# Fitting a minibinder to a BrnT family toxin

The binder covers a mixed surface on a BrnT family toxin from Methylobacteriaceae. Hydrophobic side chains from strands, a loop and a helix form a patch, bordered by two aspartates and a histidine-glycine turn.

Target sequence: MGENERTVWDDPKNDKNIQDRKIDFADLDDAFDGRFSLVTEDKRRDYGEQRFNMLVEFHGVILNITFTMRPPKHRIISARVASRKERRTYHAKQQTS

Starting binder, 63 residues: SPEEEKKATYAFRILKIAREHGLSPAKARRAMAMLQELVDAGLLLLELEIILEGGEIKVRVKQ

Predicted starting complex, target first:
């Protein structure tokens, strides 16, 4: 189990995310510092836990970070570069906030 | 998009180098600014290199 100030994660999930997407969860703690973001709940799921998708700007790139709550921290499940549609949504909402 | 993914690849490479070498957040931010300057100049379509020189991360077009 990996951990930073605001985040925690399962090491095998991080290993897979690094392998597949070249993003290390250890680098994402500051994405959860209260900056502008768009968070939606993933409702296709079932049960057990609420999952959220966050669109957030991080070092000039819009990311989609999937996380669950583990108060006081956020448990990171996956992270990827946002799609074009997601970037358009992020920028549109940023302009009206 | 391929451009956004390429930018992300370089950004995370900068963070990895900074972490591995214990570099300050300020040094990582300066390297990110160098990357952004190249992006703004339309140079992301070229191959870039990211290297550690003199305790600083440098980002420039690969020769």
């Amino acid at each position: 189990m990996g951990e930073n100030e605001r985040t925690v994660w399962d090491d095998p999930k991080n290993d897979k995310n690094i392998q597949d997407r070249k993003i290390d969860f250890a680098d994402l703690d500051d994405a959860f510092d209260g900056r502008f973001s768009l968070v939606t709940e993933d409702k296709r799921r079932d049960y057990g836990e609420q999952r959220f998708n966050m669109l957030v700007e991080f070092h000039g790139v819009i990311l989609n970070i999937t996380f669950t709550m583990r108060p006081p921290k956020h448990r990171i499940i996956s992270a990827r570069v946002a799609s074009r549609k997601e970037r358009r949504t992020y920028h549109a909402k940023q302009q009206t906030s | 998009s391929p451009e956004e993914e390429k930018k992300a690849t370089y950004a995370f490479r900068i963070l990895k180098i900074a972490r591995e070498h214990g570099l300050s957040p300020a040094k990582a931010r300066r390297a990110m600014a160098m990357l952004q300057e190249l992006v703004d100049a339309g140079l992301l379509l070229l191959e870039l290199e990211i290297i550690l020189e003199g305790g600083e991360i440098k980002v420039r077009v690969k020769q």

The binder's first helix runs from target Val81 and Arg87, past Val61 and Phe58, to Asp24 and Asp27. Its second helix reaches target His59 in the turn. All structures and effects on binding here come from calculation, not experiment.

## Step 1. p.Ala28Ile/p.Arg29Glu

Binder Ala28 and Arg29, in the second helix, make no lasting target contact. The pair of mutations is predicted to improve binding greatly, and the variant becomes the current lead. Ile28 just grazes target His59 and Glu29 has no steady partner, so contacts hardly explain the gain, and neither mutation can be credited alone.

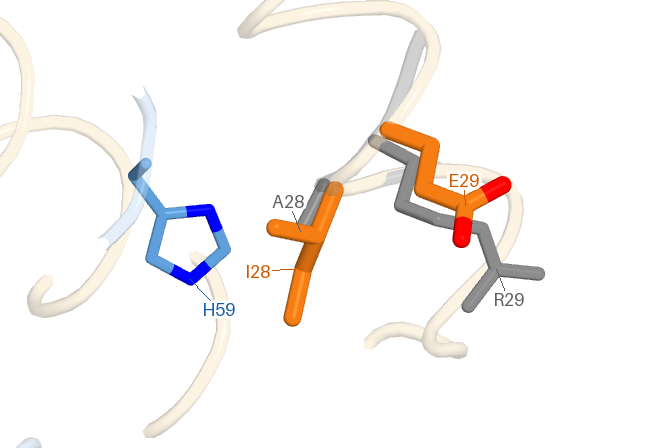
The p.Ala28Ile/p.Arg29Glu sites with target His59, showing old side chains in gray, new ones in orange and target residues in blue. Only one of the repeated predictions is pictured each time, with dashes for its possible hydrogen bonds; the text goes by what most predictions agree on, which may be fewer bonds.

## Step 2. p.Lys7Thr/p.Phe12Trp

In the first helix, binder Lys7 lies against target Gly60 and Val61 and hydrogen-bonds to the Gly60 backbone. Binder Phe12 nestles among target Ile23, Asp27, Leu28, Phe58 and Leu63. Replacing both is expected to reduce affinity sharply, and no reliable complex emerges. Threonine may be too short, tryptophan too bulky, or both.

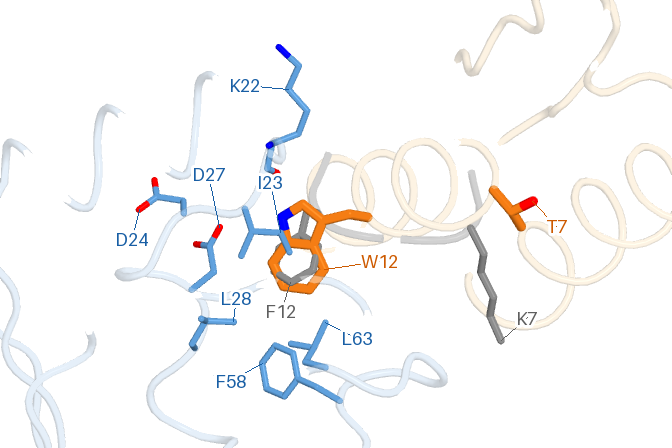
The p.Lys7Thr/p.Phe12Trp sites with target Ile23, Asp27, Leu28, Phe58 and Leu63.

## Step 3. p.Ala11Thr/p.Leu15Val

On the same helix, binder Ala11 brushes target His59, while Leu15 rests on target Asp27, Phe58 and His59. This combination is predicted to be very damaging, leaving the binder's placement uncertain. Valine may lack leucine's reach, though threonine's polar hydroxyl could also contribute.

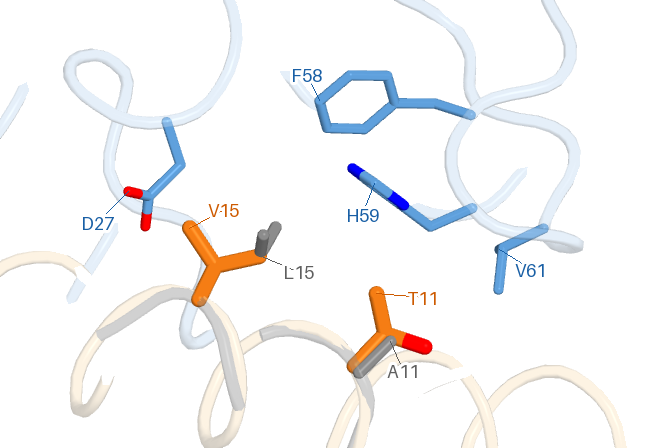
The p.Ala11Thr/p.Leu15Val variant laid onto the earlier pose, with target Asp27, Phe58, His59 and Val61.

## Step 4. p.Glu4Asp/p.Ile28Ser

Binder Glu4, early in the first helix, contacts target Val61, Val81 and Arg87, and binder Ile28 grazes target His59. The mutations are predicted to impair binding and are dropped. Asp4 forms a salt bridge with Arg87 but loses the packing, and Ser28 has no steady contact. The bridge apparently cannot repay what the shorter side chains give up.

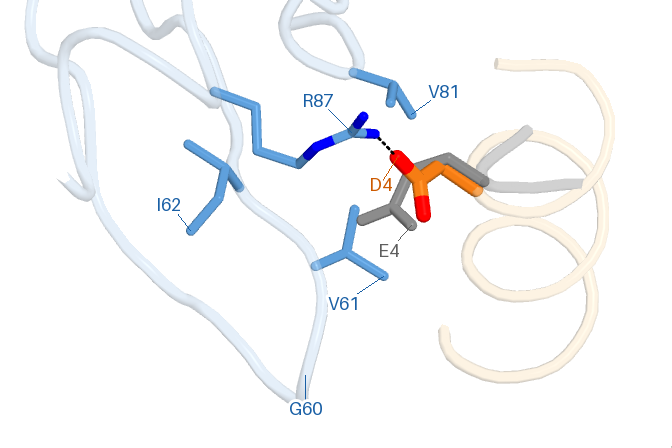
The p.Glu4Asp site with target Val61, Ile62, Val81 and Arg87.

## Step 5. p.Ala11Glu

Binder Ala11 has only a glancing contact with target His59. Glutamate here is expected to reduce affinity greatly, and the model finds no convincing bound arrangement. A long, charged side chain probably fits poorly so close to the target's turn.

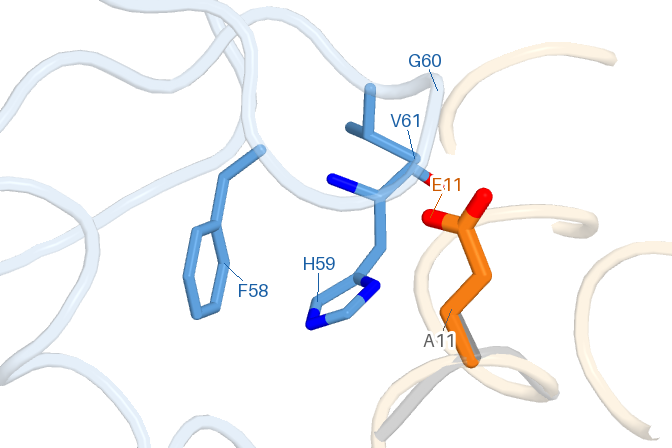
The p.Ala11Glu variant laid onto the earlier pose, with target Phe58, His59, Gly60 and Val61.

## Step 6. p.Lys7Trp

Binder Lys7, the partner of target Gly60 and Val61, now changes alone. Tryptophan is predicted to impair binding severely, with no dependable placement. Lysine's slender chain and terminal amine likely combine packing and backbone hydrogen bonding in a way that a rigid ring cannot.

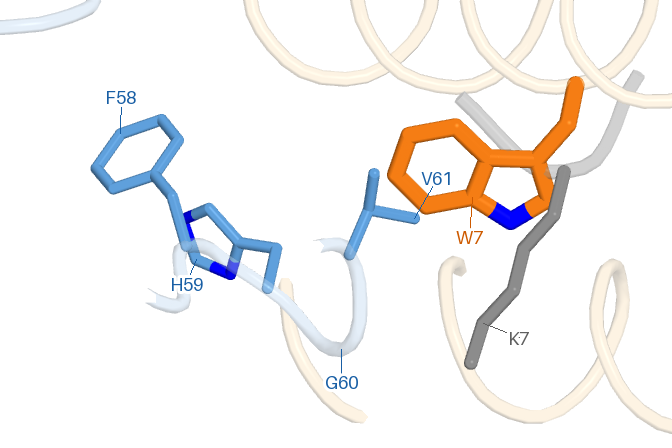
The p.Lys7Trp site with target Phe58, His59, Gly60 and Val61.

## Step 7. p.Lys7Ser/p.Leu15His

Binder Lys7 bonds to target Gly60, and binder Leu15 covers target Asp27, Phe58 and His59. Together the mutations are predicted to be highly damaging. The complex is too uncertain to interpret, but serine may fall short of the backbone, and histidine may be too polar beside Phe58.

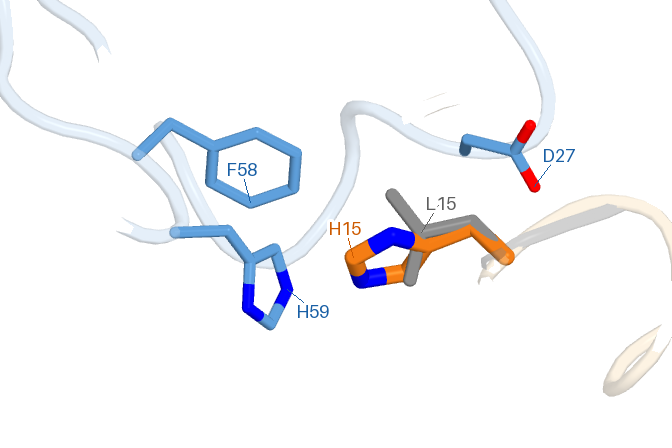
The p.Leu15His site, with the variant laid onto the earlier pose beside target Asp27, Phe58 and His59.

## Step 8. p.Leu15Tyr

This mutation isolates binder Leu15, which meets target Asp27, Phe58 and His59. Affinity is expected to fall steeply, and no trustworthy binding geometry results. The site seems to suit leucine's shape better than a longer ring with a polar tip.

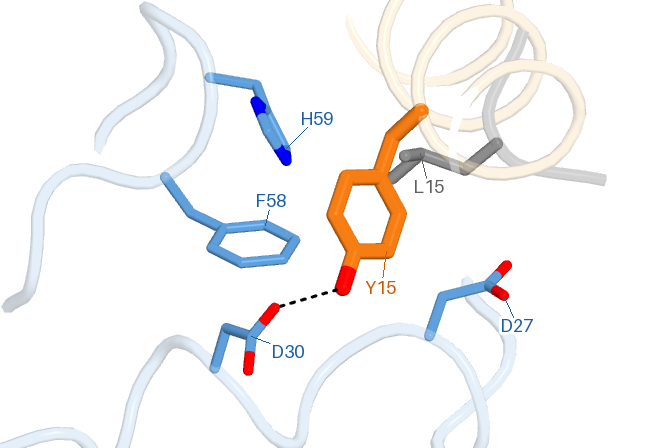
The p.Leu15Tyr site with target Asp27, Asp30, Phe58 and His59.

## Step 9. p.Val39Ile

Binder Val39 sits in the second helix without a steady target partner. Isoleucine is predicted to be tolerated, with little change, and the current lead keeps valine. Ile39 also stays out of the interface, which probably explains the indifference.

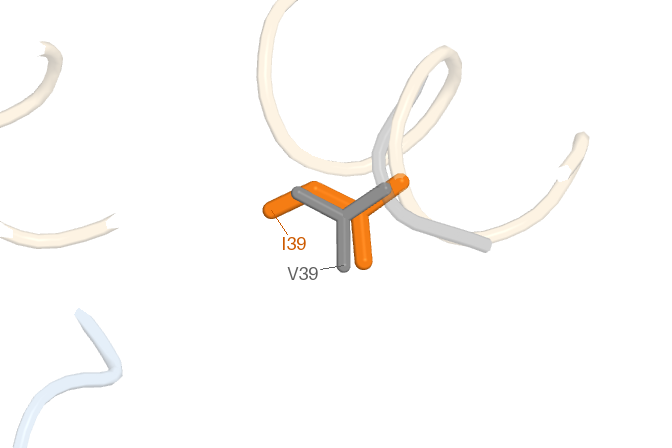
The p.Val39Ile site, with no target residue near enough to draw.

## Step 10. p.Lys7Leu/p.Arg19Lys

Binder Lys7 engages target Gly60 and Val61. Farther along the first helix, Arg19 forms salt bridges with target Asp24 and Asp27 and leans on Ala26. The double mutation is predicted to impair binding heavily, and the binder cannot be placed reliably. Leucine's side chain cannot donate a hydrogen bond, and lysine may span two aspartates less well than arginine; either could matter.

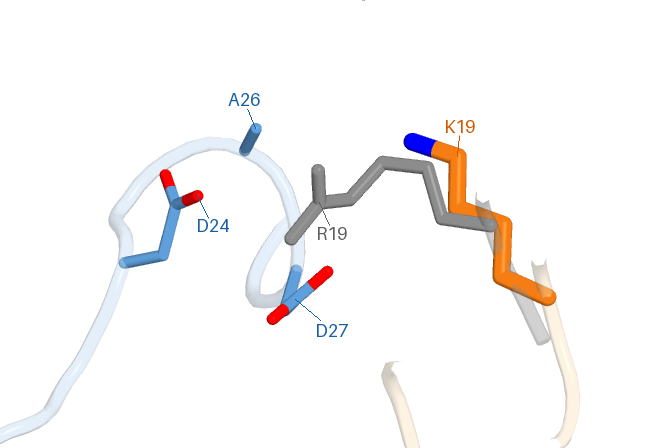
The p.Arg19Lys site with target Asp24, Ala26 and Asp27.

## Step 11. p.Glu4Leu/p.Phe12Trp

Binder Glu4 lies against target Val61, Val81 and Arg87, while binder Phe12 occupies the hydrophobic patch. A large loss of affinity is expected, with no credible complex. Tryptophan may crowd the patch, although removing the negative charge near Arg87 is another possible cause.

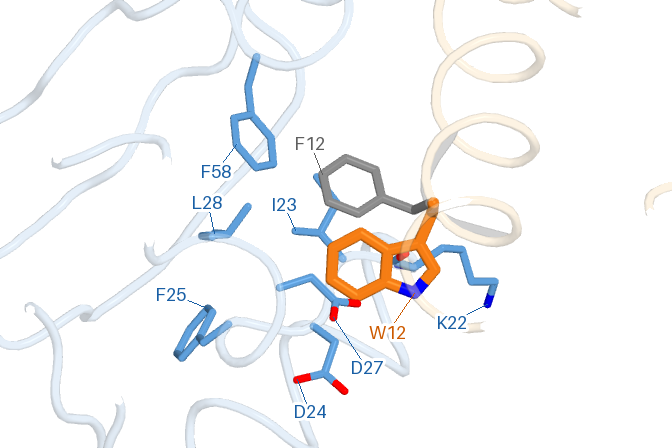
The p.Phe12Trp site with target Ile23, Phe25, Asp27, Leu28 and Phe58.

## Step 12. p.Phe12Lys/p.Arg19Tyr

Binder Phe12 covers the patch around target Phe58, and binder Arg19 pairs with target Asp24 and Asp27. These mutations are predicted to be severely damaging. The binder adopts a different position, where neither new residue keeps a target contact. Losing both hydrophobic packing and charge pairing plausibly frees it to move.

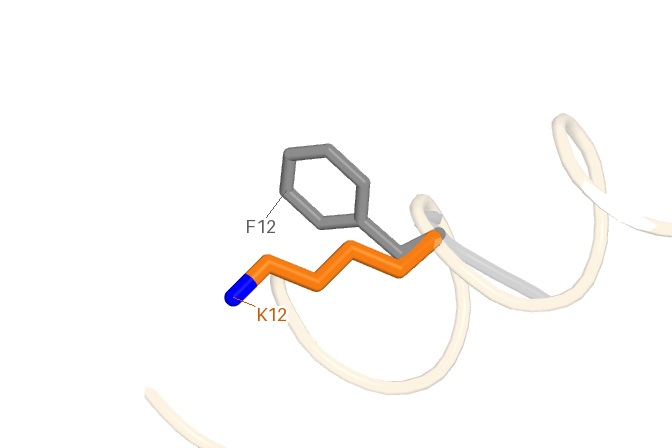
The p.Phe12Lys site, with the old binder laid onto the new pose and no target residue near enough to draw.

## Step 13. p.Ser1Trp/p.Phe12Val

Binder Ser1, in the terminal loop, skims target Arg87, and binder Phe12 reaches into the hydrophobic patch. The pair is expected to reduce affinity drastically, leaving the binding mode unresolved. Valine may underfill the patch, but its effect cannot be separated from that of Trp1.

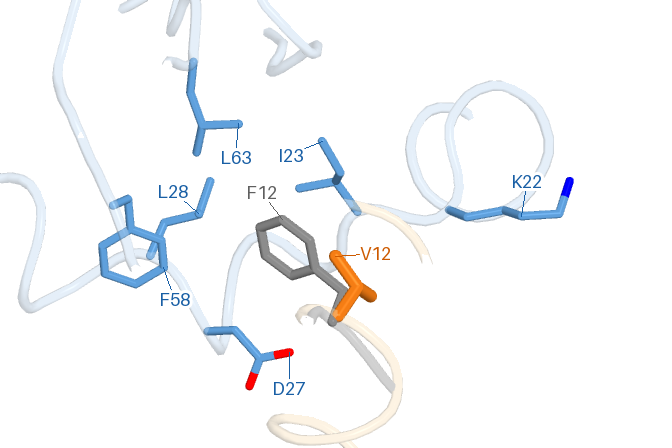
The p.Phe12Val site, with the variant laid onto the earlier pose beside target Ile23, Leu28, Phe58 and Leu63.

## Step 14. p.Leu43Lys/p.Ile50Val

Neither binder Leu43, in a loop, nor Ile50, in the first strand, touches the target steadily. Changing them is predicted to be advantageous, and both mutations enter the current lead. The new residues also lack steady contacts, so the interface offers no explanation; an effect on the binder's own fold is possible.

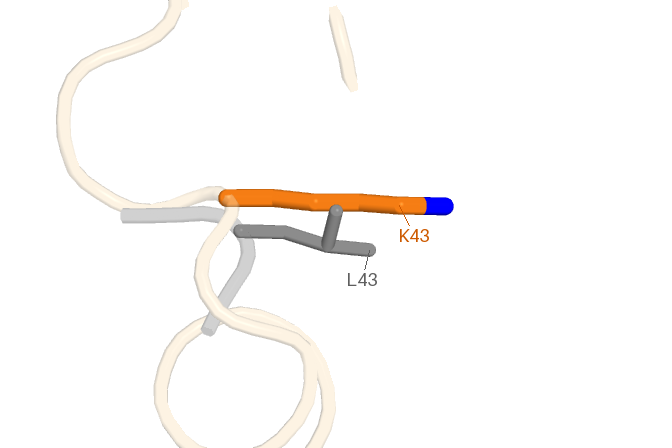
The p.Leu43Lys site, with no target residue within drawing range.

## Step 15. p.Met32Arg

Binder Met32 reaches from the second helix to lie against target His59. Arginine is predicted to impair binding, so methionine stays. Arg32 retains the contact and adds a hydrogen bond to the His59 backbone, but binder Lys7 loses its packing against target Gly60. Disturbing that neighbor may cost more than the new bond returns.

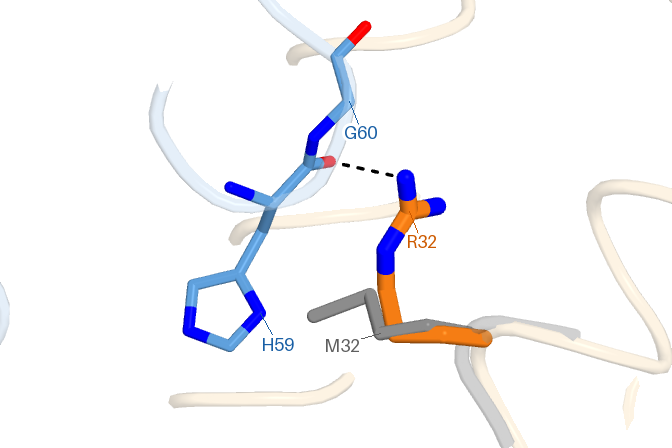
The p.Met32Arg site with target His59 and Gly60.

## Step 16. p.Glu5Gln/p.Lys7Ser

In the first helix, binder Glu5 touches target Val81, and Lys7 holds target Gly60 and Val61. Binding is predicted to suffer greatly, and no well-defined complex is obtained. Lost reach at position 7 would fit the earlier results, though Gln5 may share responsibility.

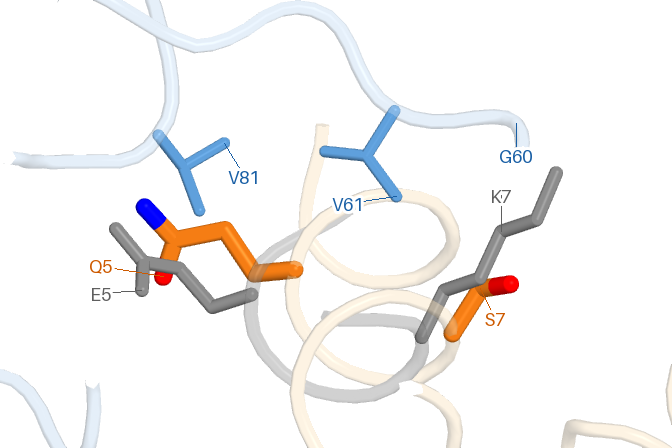
The p.Glu5Gln/p.Lys7Ser sites with target Gly60, Val61 and Val81.

## Step 17. p.Phe12Leu/p.Leu15Ala

Binder Phe12 and Leu15, one helical turn apart, share target Asp27 and Phe58 among their partners. Shrinking both is expected to reduce affinity markedly. Leu12 keeps only target Ile23 and Phe58, and Ala15 scarcely reaches His59. Binder Lys16 gains contacts with target Asp24 and Asp27, including a salt bridge to Asp24, but Lys7 lets go of target Gly60 and Val61. The new charge pair seems a poor substitute for the lost contacts.

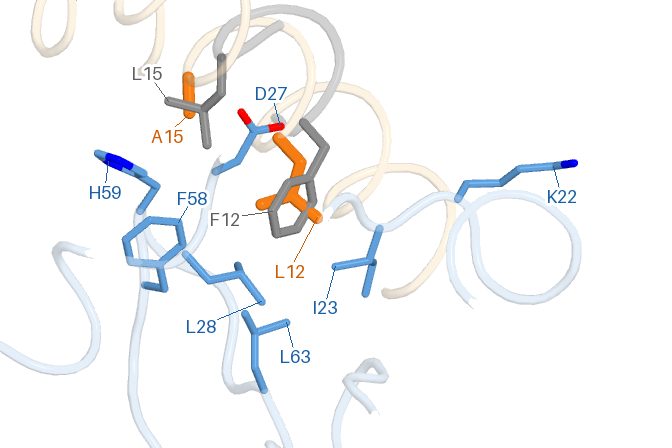
The p.Phe12Leu/p.Leu15Ala sites with target Ile23, Asp27, Leu28, Phe58, His59 and Leu63.

## Step 18. p.Ala11Val

Binder Ala11 only brushes target His59. Valine is expected to enhance affinity and joins the current lead. Val11 now packs against His59, suggesting that a compact nonpolar group fills space that alanine leaves open, without glutamate's length or charge.

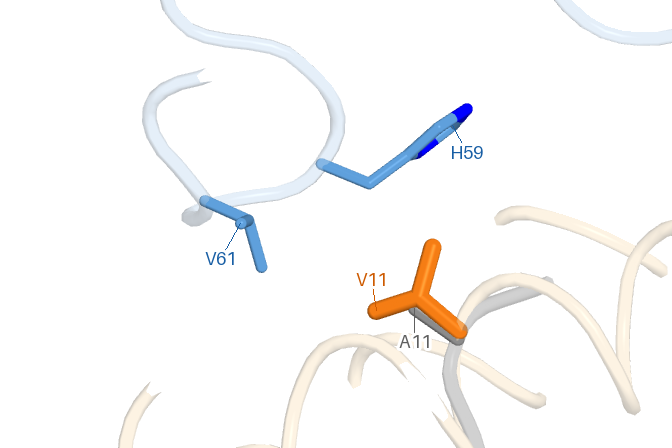
The p.Ala11Val site with target His59 and Val61.

## What this surface favors

The best design carries p.Ala11Val/p.Ala28Ile/p.Arg29Glu/p.Leu43Lys/p.Ile50Val. It is predicted to bind far better than the start, through a confidently modelled interface.

Final sequence: SPEEEKKATYVFRILKIAREHGLSPAKIERAMAMLQELVDAGKLLLELEVILEGGEIKVRVKQ

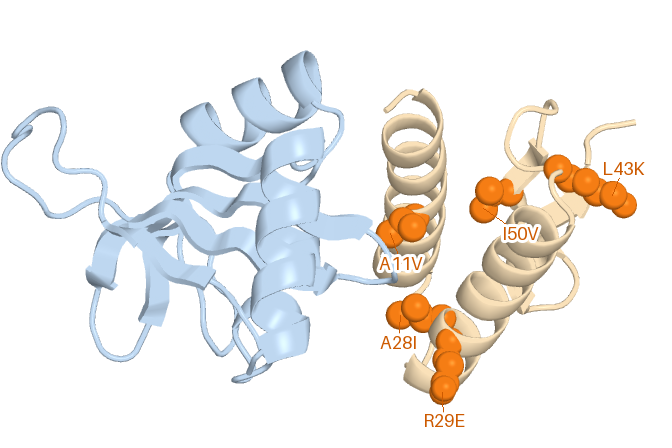
The whole final complex, with the target pale blue, the binder pale orange and side chains that differ from the start as orange spheres.

The predictions favor a first helix that presents Phe12 and Leu15 to the hydrophobic patch, Lys7 to the backbone of target Gly60, and a small nonpolar Val11 to target His59. At one end, binder Arg19 pairs with target Asp24 and Asp27. At the other, binder Glu4 lies against target Val61, Val81 and Arg87 and hydrogen-bonds to the Ile62 backbone. Binder Glu5, Ala8 and Met32 add packing against target Val81, Val61 and His59, respectively. The preferences at positions 4, 12 and 19 are less certain because these never change alone, and the same holds for the favorable pairs at 28 and 29 and at 43 and 50.

The predictions disfavor tryptophan at binder position 7, glutamate at 11, tyrosine at 15, arginine at 32, and shrinking 12 and 15 together. They also argue against trading existing packing for a new salt bridge or hydrogen bond.